Nanobody substitutions against a Domibacillus DUF4352 protein

The target was a DUF4352 domain-containing protein from Domibacillus, possibly a single domain of it. Its site combined helices, strands and loops, with acidic side chains beside aromatic and aliphatic ones. All structures and binding effects here were computed, and none was measured.

Target: MKRLSLMIALLLAAGCSNNASLETINKEPAAAAKTETAVETTEAAAVLYVPNPQVTDDQTLVKENETVSDGKGELTLLRYQSADEQVQVGPVQMTLNEAKVMHFTPDYSMIDFFHMYTHDEQFDFVKVNVTFKNTSDEPVKFNPVAHLKTSTGEMKTWEDDFYLEELAGTLEPGERKSGSMGFIVEKGETIEWIGLLTSDAVNGKNEIIEQGKNVRLDF

Starting nanobody: QVQLVETGGGLVQPGGSLRLSCAASGFNFRNYRMGWARQVPGKGLEWVSYIKPNGRTSYQDSVKGRFTISRDNAKSTVYLQMNSLKPEDTAVYYCATRKYSGGIPSDDISWGQGTQVTVSS

Numbering runs sequentially along each chain, not by an antibody scheme. Target residues are labelled as such, and all others belong to the nanobody. Each mutant was compared with the template, the best design up to that point.

1. Asn28His+Asn54Asp. In CDR1, Asn28 lay against target Glu159, while Asn54 in CDR2 touched target Pro53 and made a backbone hydrogen bond with target Gln54. Predicted binding was essentially unchanged, and the template stayed. His28 kept its contact, whereas Asp54 only grazed the target, suggesting that the hydrogen bond was dispensable here.

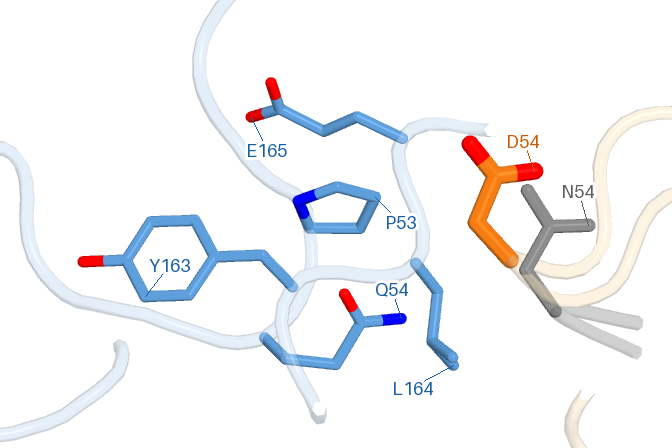
Asn54Asp near target Pro53, Gln54 and Leu164, with the old side chain gray, the new one orange and target residues blue. These views use one predicted model apiece and draw its polar contacts as dashes; the text counts only contacts that most of the models share.

2. Gly103Asn+Ile109Leu. Both lay in CDR3, where Gly103 made a backbone hydrogen bond with target Asn143 and Ile109 brushed target Leu22. The pair was predicted to improve binding and became the template. Asn103 kept the bond and added packing on target Ala146 and Trp158, plausibly filling space that glycine left empty. Leu109 met target Leu6, and Arg30 gained hydrogen bonds as the pose shifted, so the credit could not be assigned.

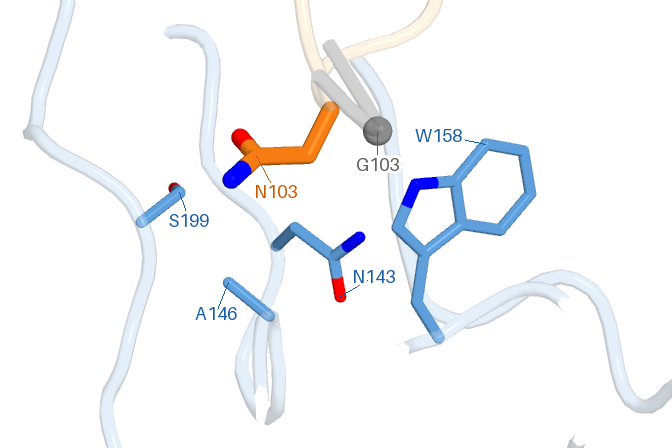
Gly103Asn with target Asn143, Ala146, Trp158 and Ser199.

3. Tyr32Met+Lys52Arg. Tyr32 in CDR1 rested on target Trp158, and Lys52 in CDR2 on target Glu166. This mutant was predicted to improve binding and was carried forward. Met32 had no steady contact, but Arg52 formed salt bridges with target Glu28 and Glu166. Arginine's broad guanidinium group may suit neighbouring carboxylates better than lysine's amine, although neither substitution was tested alone.

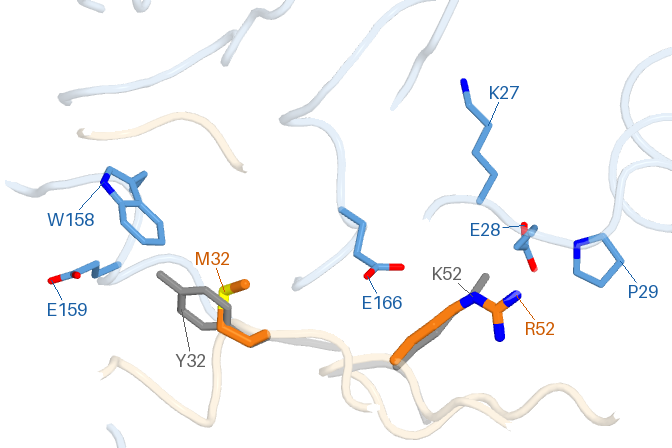
Lys52Arg and Tyr32Met with target Glu28, Trp158 and Glu166.

4. Arg52Tyr+Arg56Ser. Arg52 held those salt bridges, while Arg56, also in CDR2, skimmed target Val50 and Pro53. The substitutions were predicted to impair binding greatly and were discarded. Tyr52 still touched target Glu166 but could not pair with its charge, and Ser56 had no lasting contact. Losing positive charge beside acidic residues was the likely cost.

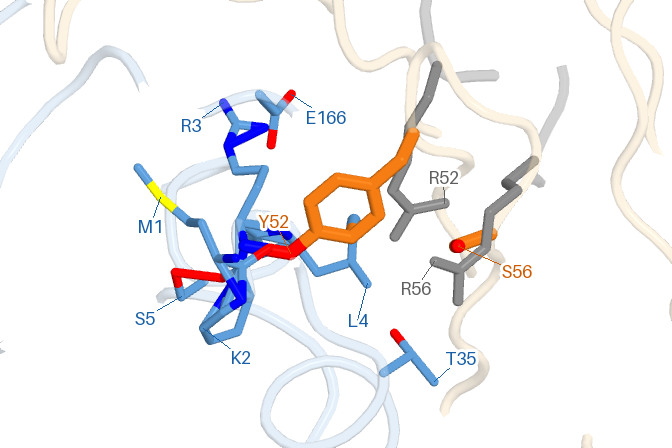
Arg52Tyr and Arg56Ser with target Thr35, Glu166 and the target's N-terminal residues.

5. Asn31Ile+Asn54Leu. Asn31 in CDR1 contacted target Trp158 and Glu159, and Asn54 again engaged target Pro53 and Gln54. The mutant was set aside, as it was predicted to impair binding. Both new side chains reached target Leu164, and Leu54 also met target Phe113. The added nonpolar contact apparently did not repay the hydrogen bonds lost at Asn54 and Arg30 or the salt bridge lost at Arg98.

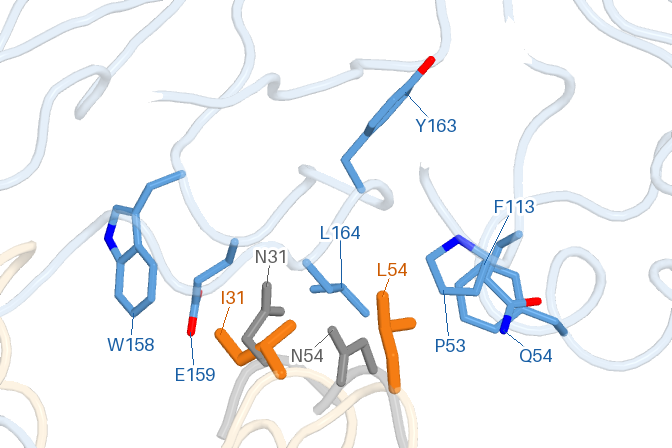
Asn54Leu and Asn31Ile with target Pro53, Gln54, Phe113, Trp158 and Leu164.

6. Arg33Glu. Arg33 in CDR1 formed a salt bridge with target Glu166. Reversing its charge was predicted to impair binding severely, so the template was retained. Glu33 touched target Leu11 and sat close to target Glu166, while Arg52 and Arg98 each lost a salt bridge. Repulsion between the carboxylates probably displaced the nanobody.

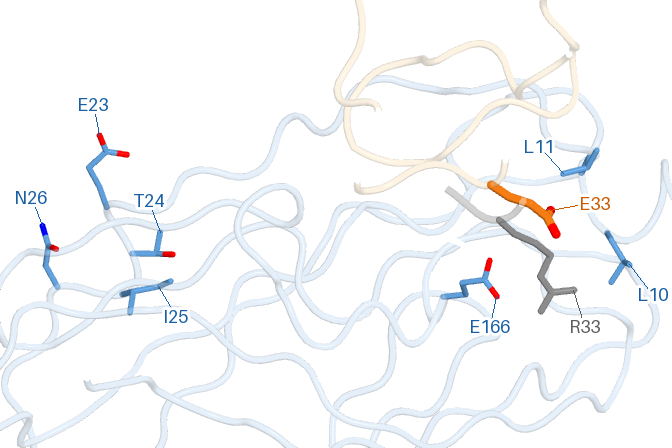
Arg33Glu with target Leu11 and Glu166.

7. Arg30Gln+Asn103Leu. Arg30 in CDR1 hydrogen-bonded to the backbone of target Met116 and Glu159 and lay on target Tyr117. Asn103 engaged target Asn143, Ala146 and Trp158. The pair was predicted to impair binding greatly and was dropped. Gln30 barely reached the target, perhaps being too short, and Leu103 kept the backbone bond but traded target Trp158 for target His147. Either change could have been responsible.

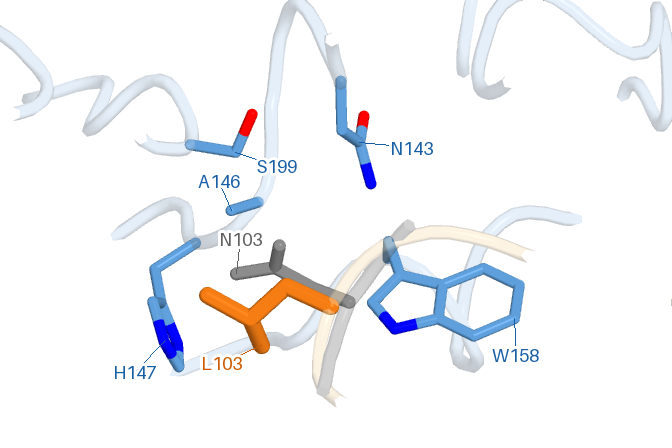
Asn103Leu with target Asn143, Ala146, His147 and Trp158.

8. Asn54Trp+Pro105Phe. Asn54 adjoined target Pro53 and Gln54, and Pro105 in CDR3 sat against target Ala168 and Gly169. Together the aromatic replacements were predicted to impair binding severely, leaving the template in place. The complex could not be modelled with confidence, so excess bulk was only a possible explanation.

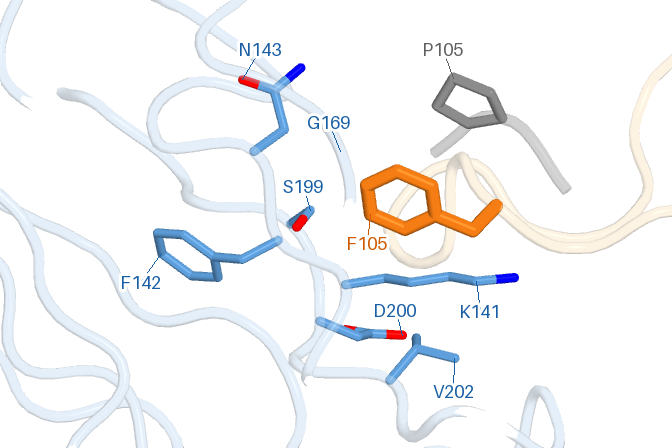
Pro105Phe with target Lys141, Asn143, Gly169 and Val202.

9. Arg98Tyr. Arg98 in CDR3 touched target Asn26 and formed a salt bridge with target Glu166. Tyrosine was predicted to impair binding and was not kept. It rested on target Leu22 instead, which presumably did not make up for removing a positive charge near the acidic patch.

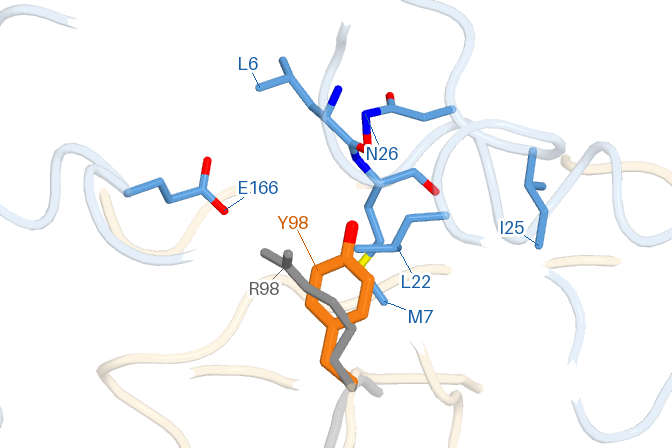
Arg98Tyr with target Leu22, Asn26 and Glu166.

10. Arg30Ser+Arg52Tyr. Arg30 bonded to the target backbone at Met116 and Glu159, and Arg52 paired with target Glu28 and Glu166. Replacing both was predicted to impair binding greatly, and the template stood. No reliable pose emerged. The result agreed with mutants 4 and 7 but did not separate the two arginines' contributions.

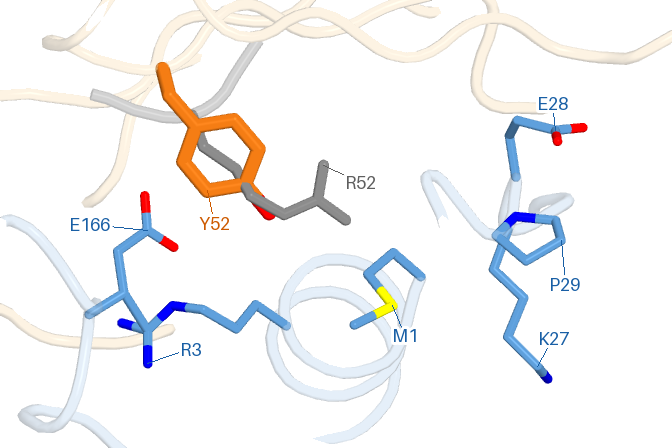
Arg52Tyr with target Lys27, Glu28, Pro29 and Glu166.

11. Tyr100Leu+Ser106Trp. Within CDR3, Tyr100 packed against target Trp158 and Ser106 grazed target Lys141. This mutant was predicted to impair binding sharply and was rejected. Leu100 still met target Trp158, Trp106 contacted target Lys141 and Asn206, and Pro105 left target Gly169. Lost aromatic packing or a displaced loop may have mattered, but the contacts did not explain so large an effect.

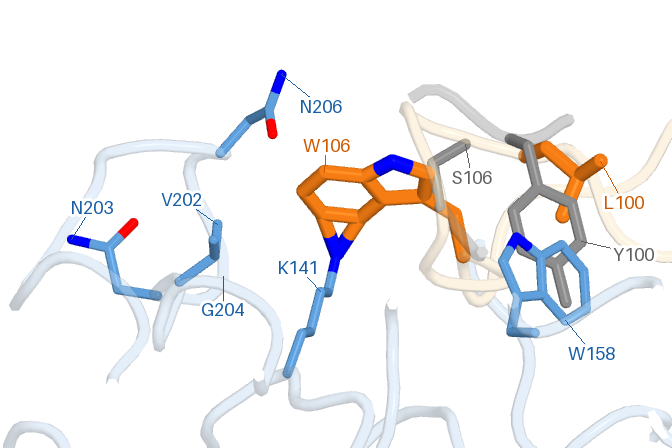
Ser106Trp and Tyr100Leu with target Lys141, Trp158 and Asn206.

12. Ser58Met. Ser58 in CDR2 lay against target Pro29. Methionine made no appreciable difference to predicted binding and was not adopted. It only brushed that proline, suggesting a peripheral position. Elsewhere, Arg98 exchanged its salt bridge for hydrogen bonds with target Asn26.

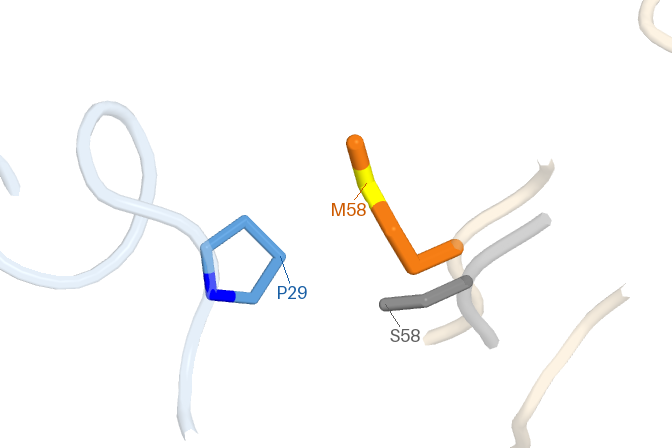
Ser58Met beside target Pro29.

13. Pro105Ile. Pro105 contacted target Ala168 and Gly169. Isoleucine was predicted to improve binding, giving a new template. It packed against target Trp158 and Ala168. In the shifted pose, Tyr100 hydrogen-bonded to target Glu159 and Gly102 made a backbone hydrogen bond with target Trp158, although Arg98 lost its contacts. A branched nonpolar side chain, with release from proline's backbone constraint, probably let CDR3 settle around the tryptophan.

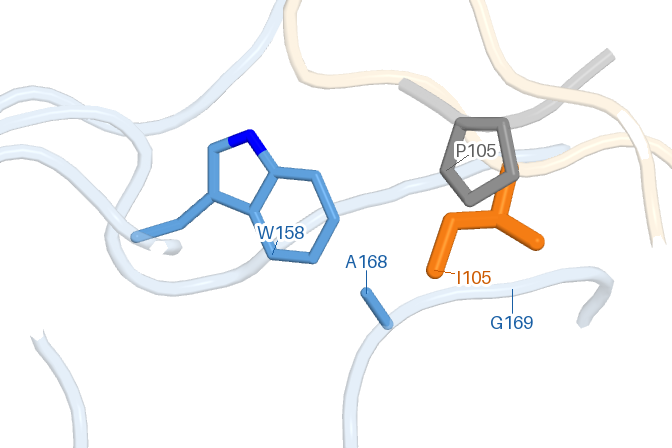
Pro105Ile with target Trp158, Ala168 and Gly169.

14. Asn103Gly. Asn103 made its backbone bond with target Asn143 and touched target Ala146, Trp158 and Ser199. Restoring glycine was predicted to impair binding, so asparagine stayed. The backbone bond survived, but the packing vanished, as did the bond from neighbouring Gly102. This single substitution indicated that the asparagine side chain itself contributed.

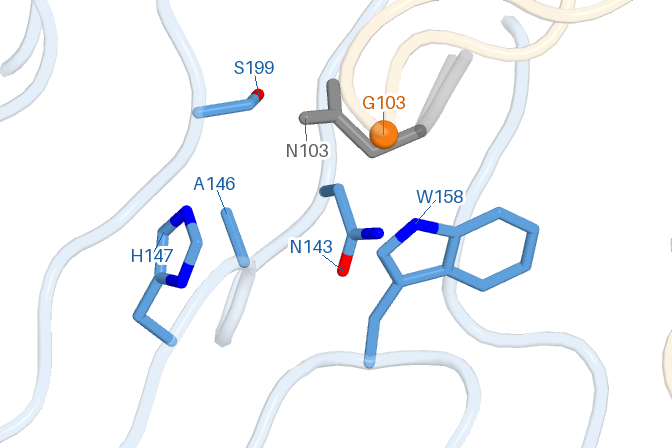
Asn103Gly with target Asn143, Ala146, Trp158 and Ser199.

15. Asp107Asn. Asp107 in CDR3 had a salt bridge with target Lys27, a hydrogen bond with target Thr170 and a backbone hydrogen bond with target Asn26. The amide was predicted to impair binding greatly and was discarded. Asn107 only grazed target Trp158, Asp161 and Ala168, and Arg33 and Arg52 each lost a salt bridge. Since the two side chains are similar in size, the negative charge seemed to anchor the pose.

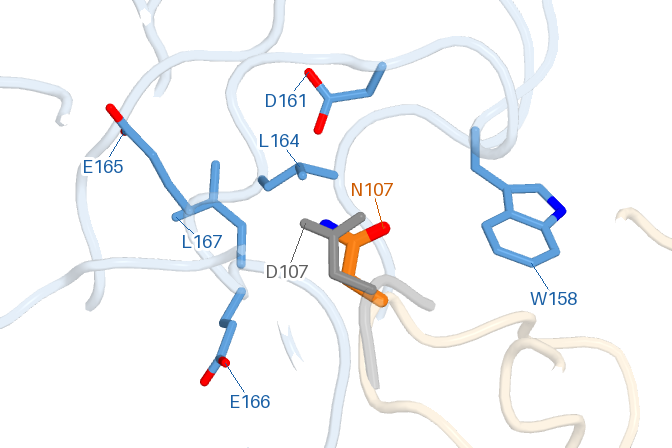
Asp107Asn near target Trp158, Asp161 and Glu166, with the template laid onto the mutant's pose.

16. Arg33Ala+Pro53Glu. Arg33 by then formed salt bridges with target Glu28, Glu36 and Glu166, while Pro53 in CDR2 rested on target Leu164 and Glu166. The combination was predicted to impair binding severely and went no further. Its pose was uncertain, but removing a cation and adding an anion beside these glutamates was plausibly unfavorable, as in mutant 6.

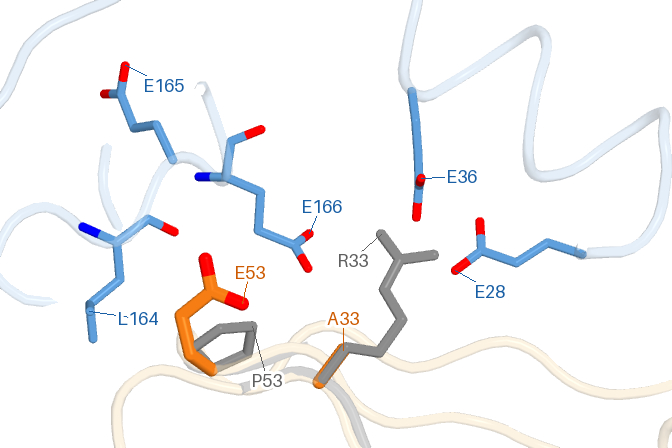
Arg33Ala and Pro53Glu near target Glu28, Glu36, Leu164 and Glu166, laid onto the template's pose.

17. Asn31Asp+Ile105Glu. Asn31 touched target Trp158 and Glu159 and hydrogen-bonded to the latter's backbone. Ile105 lay against target Trp158 and Ala168. The template was kept, because the pair was predicted to impair binding greatly. No dependable pose was found. Asp31 may have repelled target Glu159, and Glu105 would have put charge into a nonpolar contact.

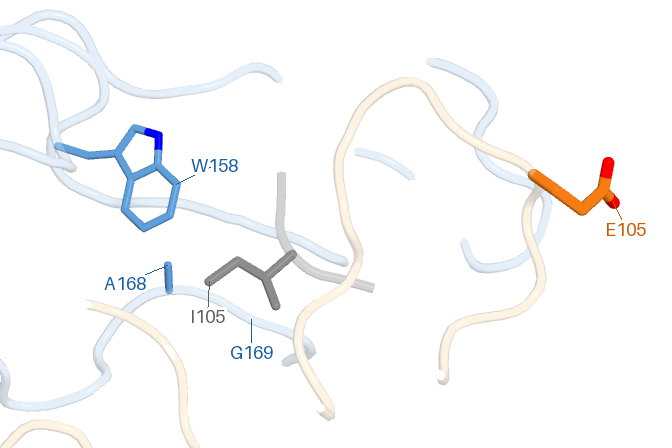
Ile105Glu near target Trp158, Ala168 and Gly169, laid onto the template's pose.

18. Arg52Phe+Gly102Asn. Arg52 paired with target Glu36 and Glu166, and Gly102 in CDR3 made its backbone bond with target Trp158. These substitutions were predicted to impair binding and were not retained. Phe52 touched both glutamates without salt bridges, and Asn102 lost the bond, only brushing target Ser199. A regained salt bridge from Arg98 to target Glu166 may have softened the loss.

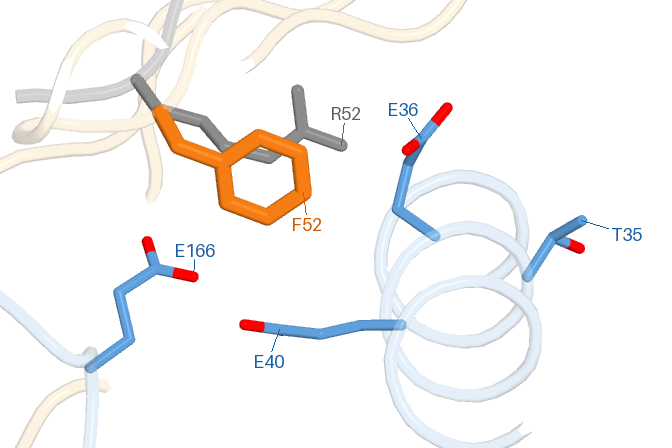
Arg52Phe with target Thr35, Glu36, Glu40 and Glu166.

The best design overall was mutant 13, carrying Tyr32Met+Lys52Arg+Gly103Asn+Pro105Ile+Ile109Leu. Relative to the starting nanobody, these substitutions were predicted to improve binding greatly, and the interface was modelled with confidence.

Final nanobody: QVQLVETGGGLVQPGGSLRLSCAASGFNFRNMRMGWARQVPGKGLEWVSYIRPNGRTSYQDSVKGRFTISRDNAKSTVYLQMNSLKPEDTAVYYCATRKYSGNIISDDLSWGQGTQVTVSS

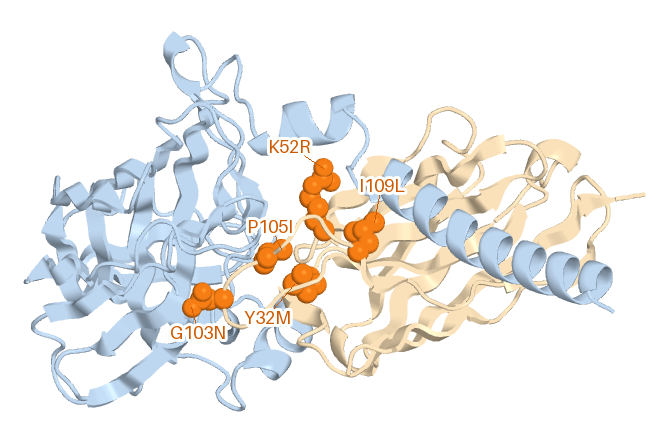
The final complex, with the target pale blue, the nanobody pale orange and side chains that differ from the start as orange spheres.

The predictions favored a binder that matched this target's charges and fitted closely around its Trp158. Arg33 and Arg52 supplied positive charge to the patch of target Glu28, Glu36 and Glu166, while Asp107 supplied negative charge to target Lys27. Around target Trp158, the preferred residues were a branched nonpolar Ile105 and a compact polar Asn103, with support from Asn31, aromatic Tyr100 and the backbone of Gly102. Arg30 offered a long hydrogen-bond donor to the target backbone. Single substitutions backed the choices at 33, 103, 105 and 107, and favored arginine over tyrosine at 98 in an earlier template, while the other preferences rested on paired changes.

The predictions disfavored acidic residues facing the target's glutamates, neutralizing Asp107 and stripping the side chain from 103. Mutants with aromatics at 52, or large rings at 54, 105 or 106, also fared poorly, though always alongside another substitution. Added nonpolar contact generally did not compensate when salt bridges or hydrogen bonds were lost at the positions that carried the interface.